Mutating a minibinder against a macro domain-containing protein

The binder covers a surface of its target, a macro domain-containing protein, made largely of strands and neighboring loops, where acidic and amide side chains lie among hydrophobic ones. The binder has 64 residues and two helices.

Target sequence: MNKITGDLIALAQAGEFDVIIHGCNCFCTMGAGIAKIIKKEFPEAYHADLNTISGDKEKLGRYSEANIIRDDCNFIILNAYTQFNWRGQGIKAAYHANRNVFKRVKQNFPTAKIAYPMIGAGLAKGDWNMIATIIDEELGDLDHRLVVLPTP

Starting binder: MRRPSRSERRRERRRRRLSPPIFQLMKVLRPLVRRRRAQGGRDPVVNALIALLIEILRRMVAAL

In silico complex, binder last:
């Protein structure tokens, strides 16, 4: 997995990425972490999430999408449904949902420059290593990378 | 799992038809925006192309 240091949203606004992907629960909240910033800065992404059925387990492994079109930047945001809710899902369900999301991403965006943060922030380090392996397996040789904020 | 309704199937077919050309136009727009920035907005042809592509994209996205 290729990894770079930076601000995912600032880099997308600078034109570095075609598609950015962030993890969402299935309850249309976007209330924490990078999802809260995306909700504030890109209301189209929040509206795409709201157009889904809150609490629908069939969302797991899928995503909703928003086209961000500004005078000075454009890109696509994917709201990836990688967990049902924080407390009601086993880690194997999260792995399965991530695998299905990224399989669909490869199918639908094979030529895109793709970027994502650490999906499932707050998971144990070993759990992220498994999600990162899944992403590498499903995206393969596509143009994709992890973007992490610099450590203070 | 519920079977999708007639209107849901129609929306999904429209997304499949429109999403590839929307994505391709977004890829065309991005280097033009970089060019405008590098030129300090002084090329009126580049400015007009950007405005036109943004209008087309917004109308295509509104049709989703």
């Amino acid at each position: 997995m290729n990894k770079i240091t930076g601000d995912l949203i600032a880099l997308a606004q600078a034109g570095e990425f075609d598609v950015i992907i962030h993890g969402c629960n299935c309850f249309c909240t976007m209330g924490a972490g990078i999802a809260k910033i995306i909700k504030k800065e890109f209301p189209e992404a929040y509206h795409a999430d709201l157009n889904t059925i809150s609490g629908d387990k069939e969302k797991l492994g899928r995503y909703s999408e928003a086209n961000i079109i500004r005078d000075d930047c454009n890109f696509i945001i994917l709201n990836a449904y990688t967990q049902f809710n924080w407390r009601g899902q086993g880690i194997k369900a999260a792995y399965h949902a991530n695998r299905n999301v990224f399989k669909r991403v490869k199918q639908n965006f094979p030529t895109a420059k793709i970027a994502y943060p650490m999906i499932g922030a707050g998971l144990a380090k070993g759990d992220w290593n498994m999600i990162a392996t899944i992403i590498d397996e499903e995206l393969g040789d596509l143009d994709h990378r992890l973007v992490v904020l610099p450590t203070p | 799992m519920r079977r999708p309704s007639r209107s849901e199937r129609r929306r999904e077919r429209r997304r499949r038809r429109l999403s590839p050309p929307i994505f391709q136009l977004m890829k065309v727009l991005r280097p033009l925006v970089r060019r405008r920035r590098a030129q300090g907005g002084r090329d009126p042809v580049v400015n007009a192309l950007i405005a036109l592509l943004i209008e087309i994209l917004r109308r295509m996205v509104a049709a989703l």

All structures are computed, and each mutation's effect is inferred from a predicted interface rather than measured. Each design is compared with the template, the best sequence so far. Mutated residues are the binder's, and the partners they touch are the target's.

1. Loop residue Met1 touches target Glu58. In helix 1, Phe23 rests against Asp18, Ile76 and Ala112, Met26 covers Asn67 and Asn74 through Ile76, and Lys27 grazes Asp18 and Thr111. Do Met1→His, Phe23→Leu, Met26→Ser and Lys27→Thr strengthen, weaken or preserve binding? Prediction: they weaken it greatly. No reliable complex emerges, perhaps because the smaller helix side chains cover less surface.

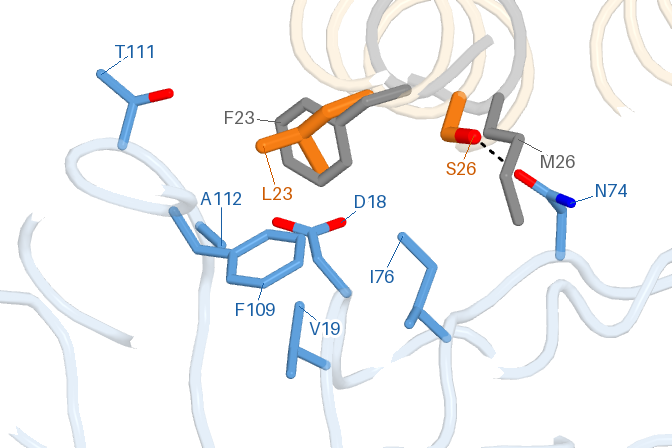
Phe23→Leu and Met26→Ser near target Asp18, Asn74 and Ile76, with old side chains gray, new ones orange and target residues blue. The close-ups each come from a single predicted structure, whose polar contacts are dashed; the text goes by what most predictions agree on, which may be fewer bonds.

2. Beside Phe23, binder Ile22 brushes Asn67, while Val33 contacts Asp72 and Leu57, in helix 2, contacts Ile69. Gain, loss or no change from Ile22→Val, Phe23→Tyr, Val33→Phe and Leu57→Gly? Prediction: a large loss. The binder's placement becomes uncertain. Glycine may remove packing and loosen the helix, though no mutation is isolated.

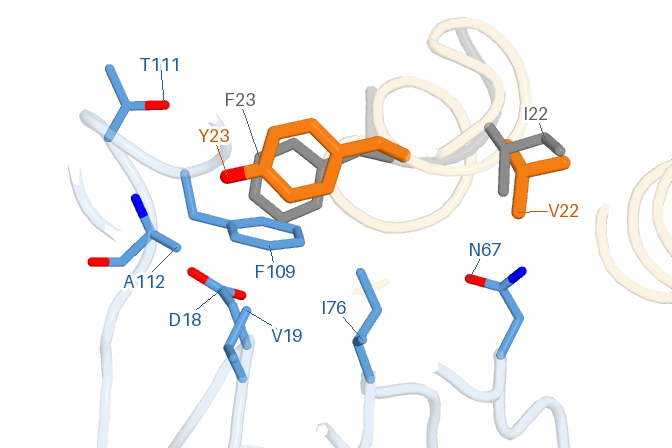
Phe23→Tyr and Ile22→Val near target Asp18, Asn67 and Ile76.

3. Arg58, in helix 2, only grazes Ile69. Is Arg58→Asp a good or bad idea for binding? Prediction: a bad idea here, as binding drops. Aspartate also grazes Ile69, but binder Ile54 loses its contact with Asp71, so the cost may be indirect.

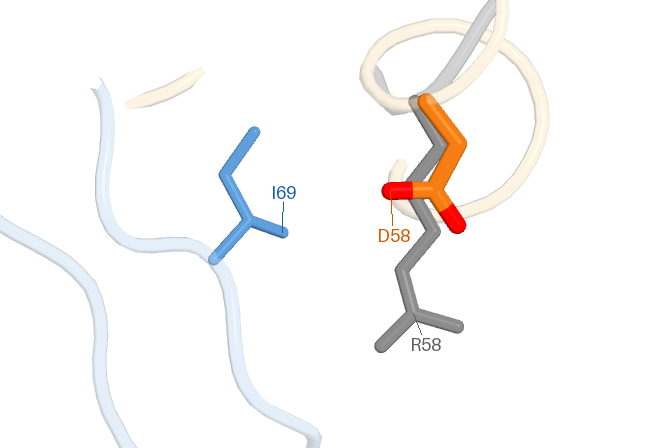
Arg58→Asp beside target Ile69.

4. Arg30, in helix 1, lies against Gly15, forms a salt bridge with Asp18 and hydrogen-bonds to Asn74. Binder Ile22 and Lys27 make only glancing contacts. Are Ile22→His, Lys27→Thr and Arg30→Leu bad news for binding? Prediction: yes, it suffers badly. No dependable arrangement appears, plausibly because leucine cannot supply arginine's polar bonds.

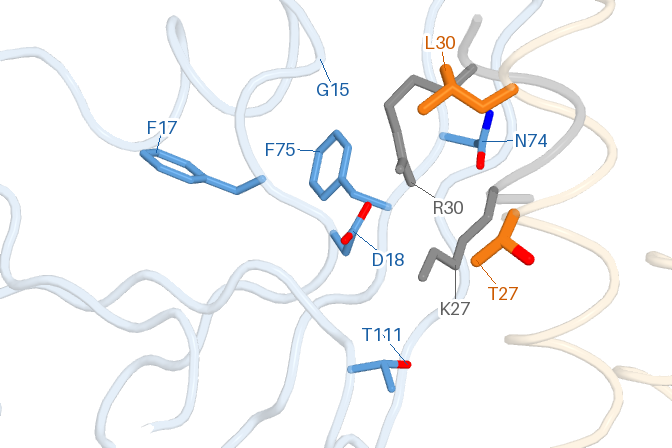
Arg30→Leu and Lys27→Thr near target Asp18, Asn74 and Thr111.

5. Ile22→Met, Lys27→Arg and Arg30→Asn alter the same positions facing Asn67, Asp18 and Asn74, while Arg58→Ala shortens the side chain near Ile69. Is binding strengthened, weakened or preserved? Prediction: much weakened. The binder finds no clear position. Asparagine cannot form the Asp18 salt bridge, which may contribute.

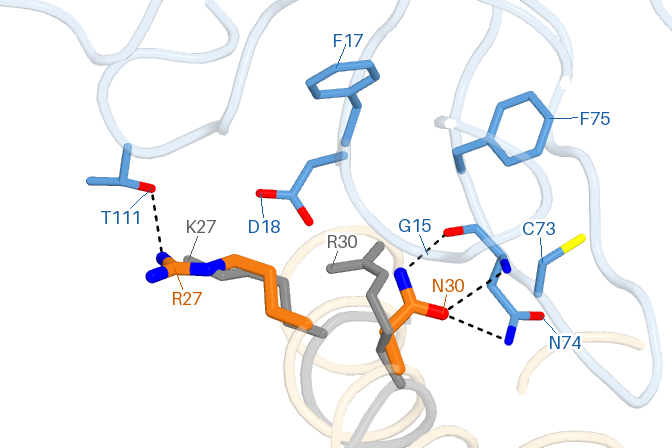
Arg30→Asn and Lys27→Arg near target Asp18, Asn74 and Thr111.

6. Arg30→Lys changes only the positively charged partner of Asp18 and Asn74. Gain, loss or no change? Prediction: gain, and this design becomes the template. Lysine keeps the salt bridge and the Asn74 backbone bond, gives up Gly15 and the Asn74 side chain, and bonds to the Phe17 backbone. Binder Leu29 now meets Asn74, and Arg58 settles against Ile69. The compact amine may fit among these backbone oxygens better than arginine's broad tip.

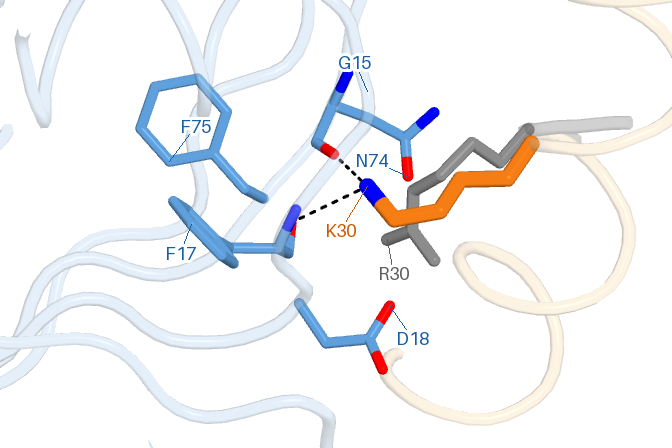
Arg30→Lys among target Phe17, Asp18 and Asn74.

7. Lys30 now holds Phe17, Asp18 and Asn74. Arg11, in helix 1, has no steady partner, and terminal Leu64 skims Asn67. Are Arg11→Asp, Lys30→Gly and Leu64→Lys a good or bad idea? Prediction: bad, with binding falling steeply. The complex is poorly defined, and glycine's removal of the lysine bonds is a likely contributor.

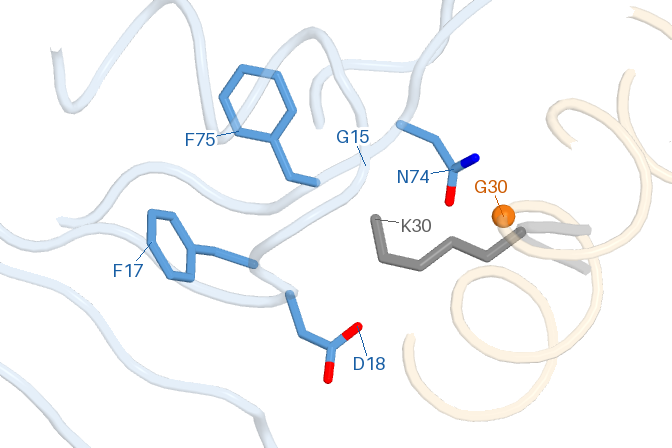
Lys30→Gly near target Phe17, Asp18 and Asn74.

8. In helix 2, Ile50 brushes Asp71, Arg58 contacts Ile69, and Val61 contacts Asn67 and Ile69. Are Ile50→Asn, Arg58→Tyr and Val61→Asn, with the reversal Lys30→Arg, bad news? Prediction: yes, binding suffers severely. The docking is unreliable. Arginine supports an interface in the starting binder, so disturbed helix 2 packing probably adds to the cost of losing lysine.

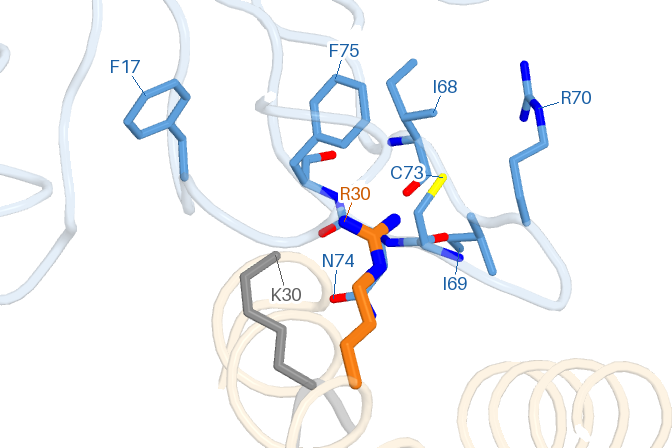
Lys30→Arg, laid onto the earlier design's pose, near target Phe17, Asn74 and Phe75.

9. Arg36, in helix 1, forms a salt bridge with Asp71 and bonds to its backbone. Does Arg36→His strengthen, weaken or preserve binding? Prediction: it weakens binding. Histidine has no steady partner, and binder Leu29 leaves Asn74, although Lys30 gains Gly15. Histidine is probably too short and too seldom charged to hold the acidic loop.

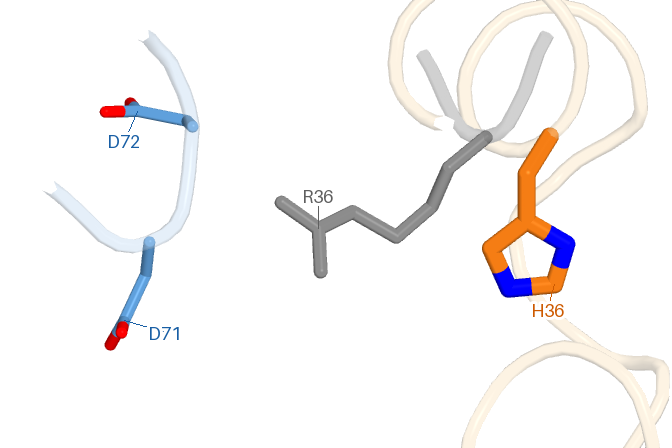
Arg36→His near target Asp71 and Asp72.

10. Phe23 lies against Asp18, Phe109 and Ala112, while binder Leu57, Arg58 and Val61 gather around Ile69. Gain, loss or no change from Phe23→Tyr, Leu57→Pro, Arg58→Ala and Val61→Leu? Prediction: a heavy loss. No trustworthy binding mode remains. Proline may disrupt helix 2, but the other mutations could share the blame.

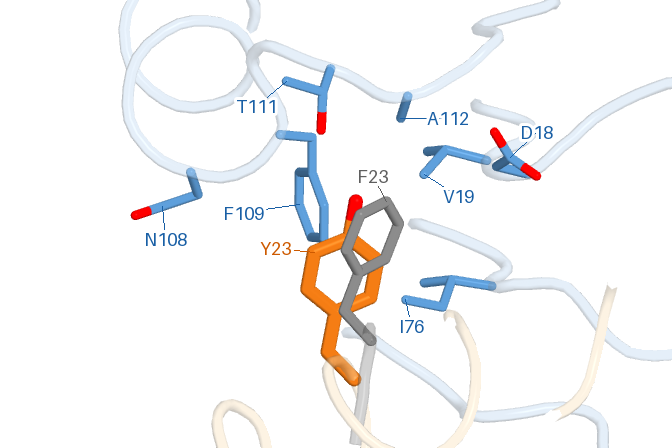
Phe23→Tyr near target Asp18, Phe109 and Ala112.

11. Met1 touches Glu58, and Phe23 and Lys30 both meet Asp18. Are Met1→Asp, Phe23→Met and Lys30→Asn a good or bad idea? Prediction: bad, as binding drops sharply. Asp1 loses contact, whereas Met23 keeps phenylalanine's partners and adds Ile76. Asn30 retains only the Asn74 backbone bond, making the lost salt bridge a plausible cause.

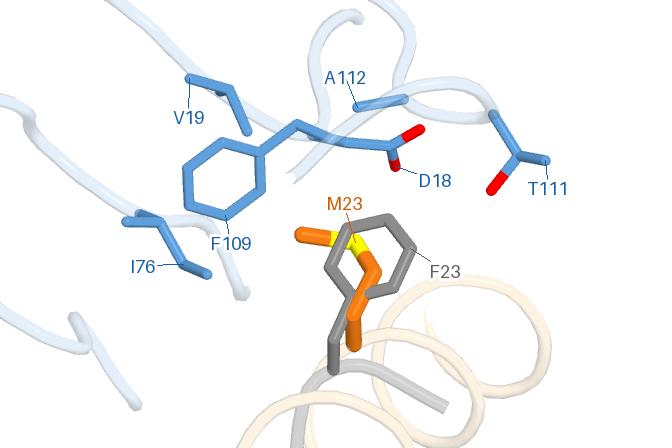
Phe23→Met near target Asp18, Ile76, Phe109 and Ala112.

12. Lys30→Trp replaces the partner of Asp18, while Arg58→Lys and Val61→Glu change side chains resting on Ile69. Is this bad news for binding? Prediction: yes, it suffers greatly. Trp30 spreads over Asp18, Asn74, Ile76 and Ala112, Lys58 pairs with Asp71, and Glu61 bonds to Asn67. Binder Arg34 takes over the Asp18 salt bridge, but Phe23 loses Asp18 and Ala112, and Val33 loses Asp72. Tryptophan's bulk may displace useful packing.

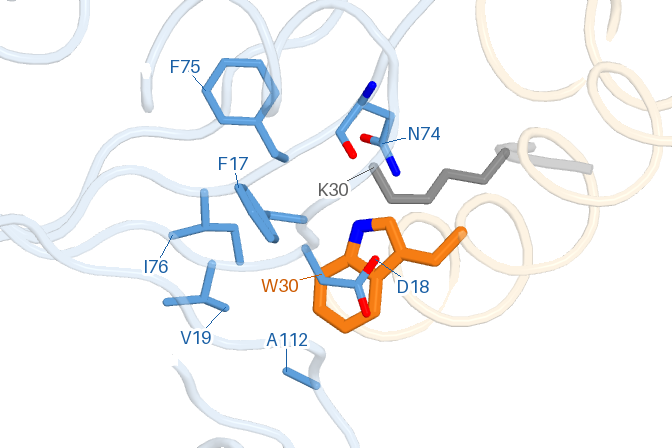
Lys30→Trp near target Asp18, Asn74, Ile76 and Ala112.

13. Lys30→Ile alone puts a branched hydrocarbon where lysine bonds to Phe17, Asp18 and Asn74. Does it strengthen, weaken or preserve binding? Prediction: it weakens binding drastically. The binder cannot be placed with confidence, suggesting that hydrophobic bulk is no substitute for a flexible side chain with a charged tip.

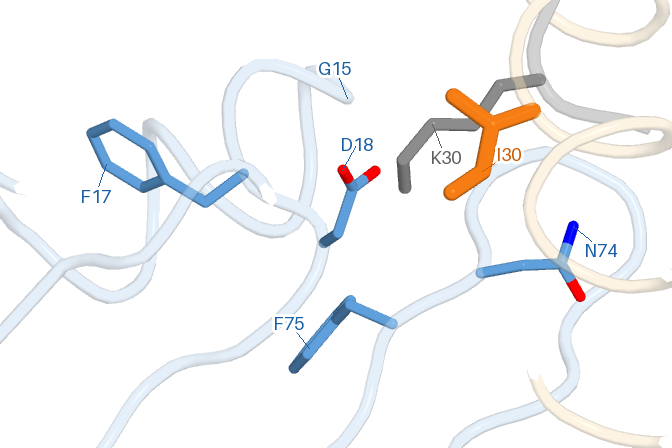
Lys30→Ile near target Phe17, Asp18 and Asn74.

14. Along helix 1, Ser19 grazes Glu65, Met26 covers Asn74 through Ile76, and Val33 touches Asp72. Gain, loss or no change from Ser19→Arg, Met26→Gln and Val33→Gln? Prediction: gain, and all three enter the template. Arg19 forms a salt bridge with Glu65 and hydrogen-bonds to Asn108. Gln26 bonds to Asn67, Asn74 and the Phe75 backbone, and Gln33 to Asn74 and the Arg70 and Asp71 backbones. Together these bonds seem to outweigh the packing that binder Arg58 and Val61 lose at Ile69.

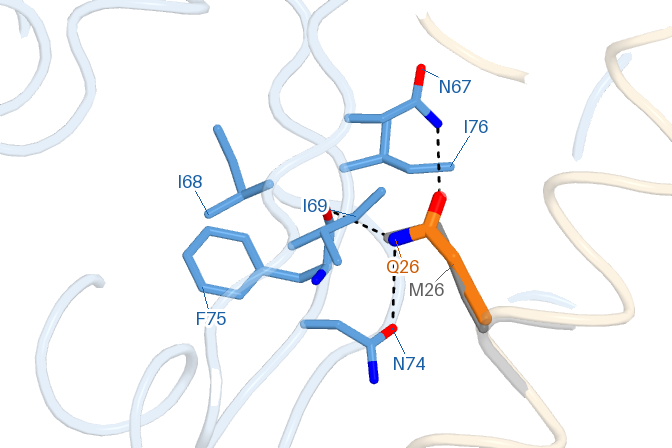
Met26→Gln near target Asn67, Asn74 and Phe75.

15. In helix 2, Glu55 and Met60 lack steady partners and Arg58 skims Ile69, while terminal Leu64 brushes Asn67. Are Glu55→Ala, Arg58→Asp, Met60→Leu and Leu64→Ile a good or bad idea? Prediction: good, as affinity rises, and this becomes the template. The mutated positions gain no contacts, although binder Arg2 now meets Ile53 and Arg19 meets Phe109. The contacts do not readily explain the gain. Arg58→Asp, unfavorable alone in design 3, may be offset or tolerated here.

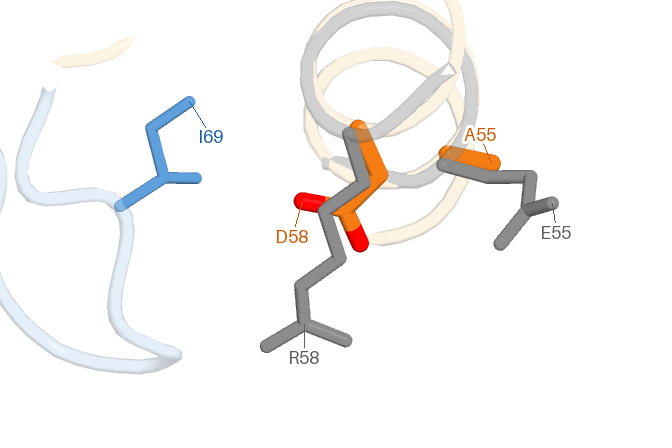
Arg58→Asp and Glu55→Ala with target Ile69.

16. Loop residue Arg2 touches Ile53 and pairs with Asp56, Arg15 in helix 1 rests on Glu65, and Lys30 still pairs with Asp18. Are Arg2→Lys, Arg15→Tyr and Lys30→Asn bad news? Prediction: yes, binding suffers, and the template stays. Lys2 has no steady partner, Asn30 reaches only Gly15, and Tyr15 bonds to Glu65 as binder Arg19 loses its salt bridge there. The lost charge pairs probably outweigh a new one between binder Arg34 and Glu16.

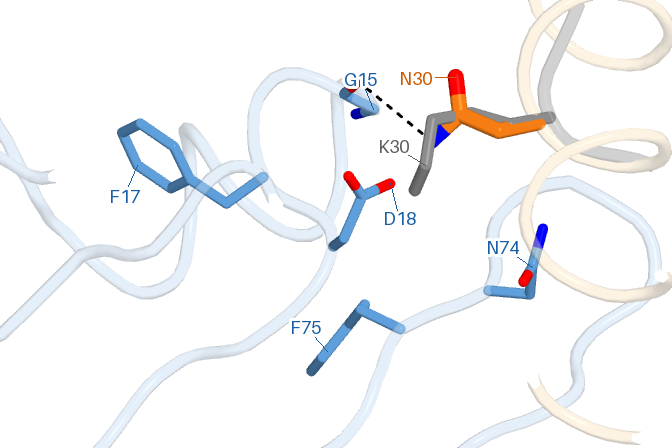
Lys30→Asn near target Gly15, Asp18 and Asn74.

Design 15 is the best overall and is predicted to bind far better than the start. It carries Ser19→Arg, Met26→Gln, Arg30→Lys, Val33→Gln, Glu55→Ala, Arg58→Asp, Met60→Leu and Leu64→Ile.

Final binder: MRRPSRSERRRERRRRRLRPPIFQLQKVLKPLQRRRRAQGGRDPVVNALIALLIAILDRLVAAI

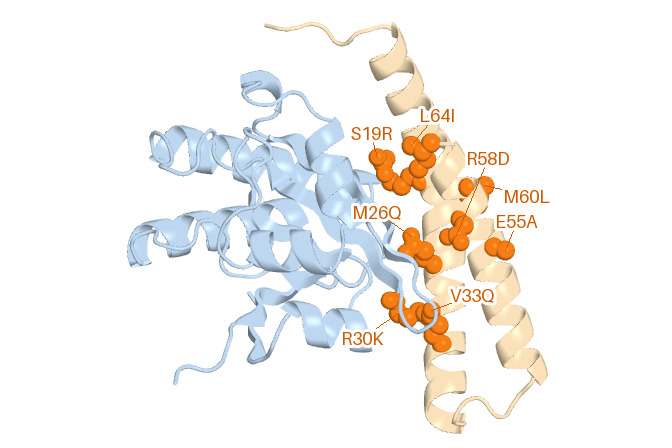
The final complex, with the target pale blue, the binder pale orange and side chains that differ from the start as orange spheres.

The predictions favor a largely polar face on helix 1. Single mutations give the clearest support to lysine at binder position 30, meeting target Asp18 and nearby backbone, and arginine at 36, meeting Asp71. Arginine at 19, facing Glu65, and glutamines at 26 and 33, bonding around Asn74, are favored as a group. Hydrophobic packing completes the modelled interface, with Phe23 against target Phe109 and Ala112, Ile54 and Leu57 against Ile69, and Val61 against Asn67, though none is tested alone. The predictions disfavor uncharged residues at 30 and histidine at 36 and, less certainly, glycine or proline at 57 and polar residues at 61.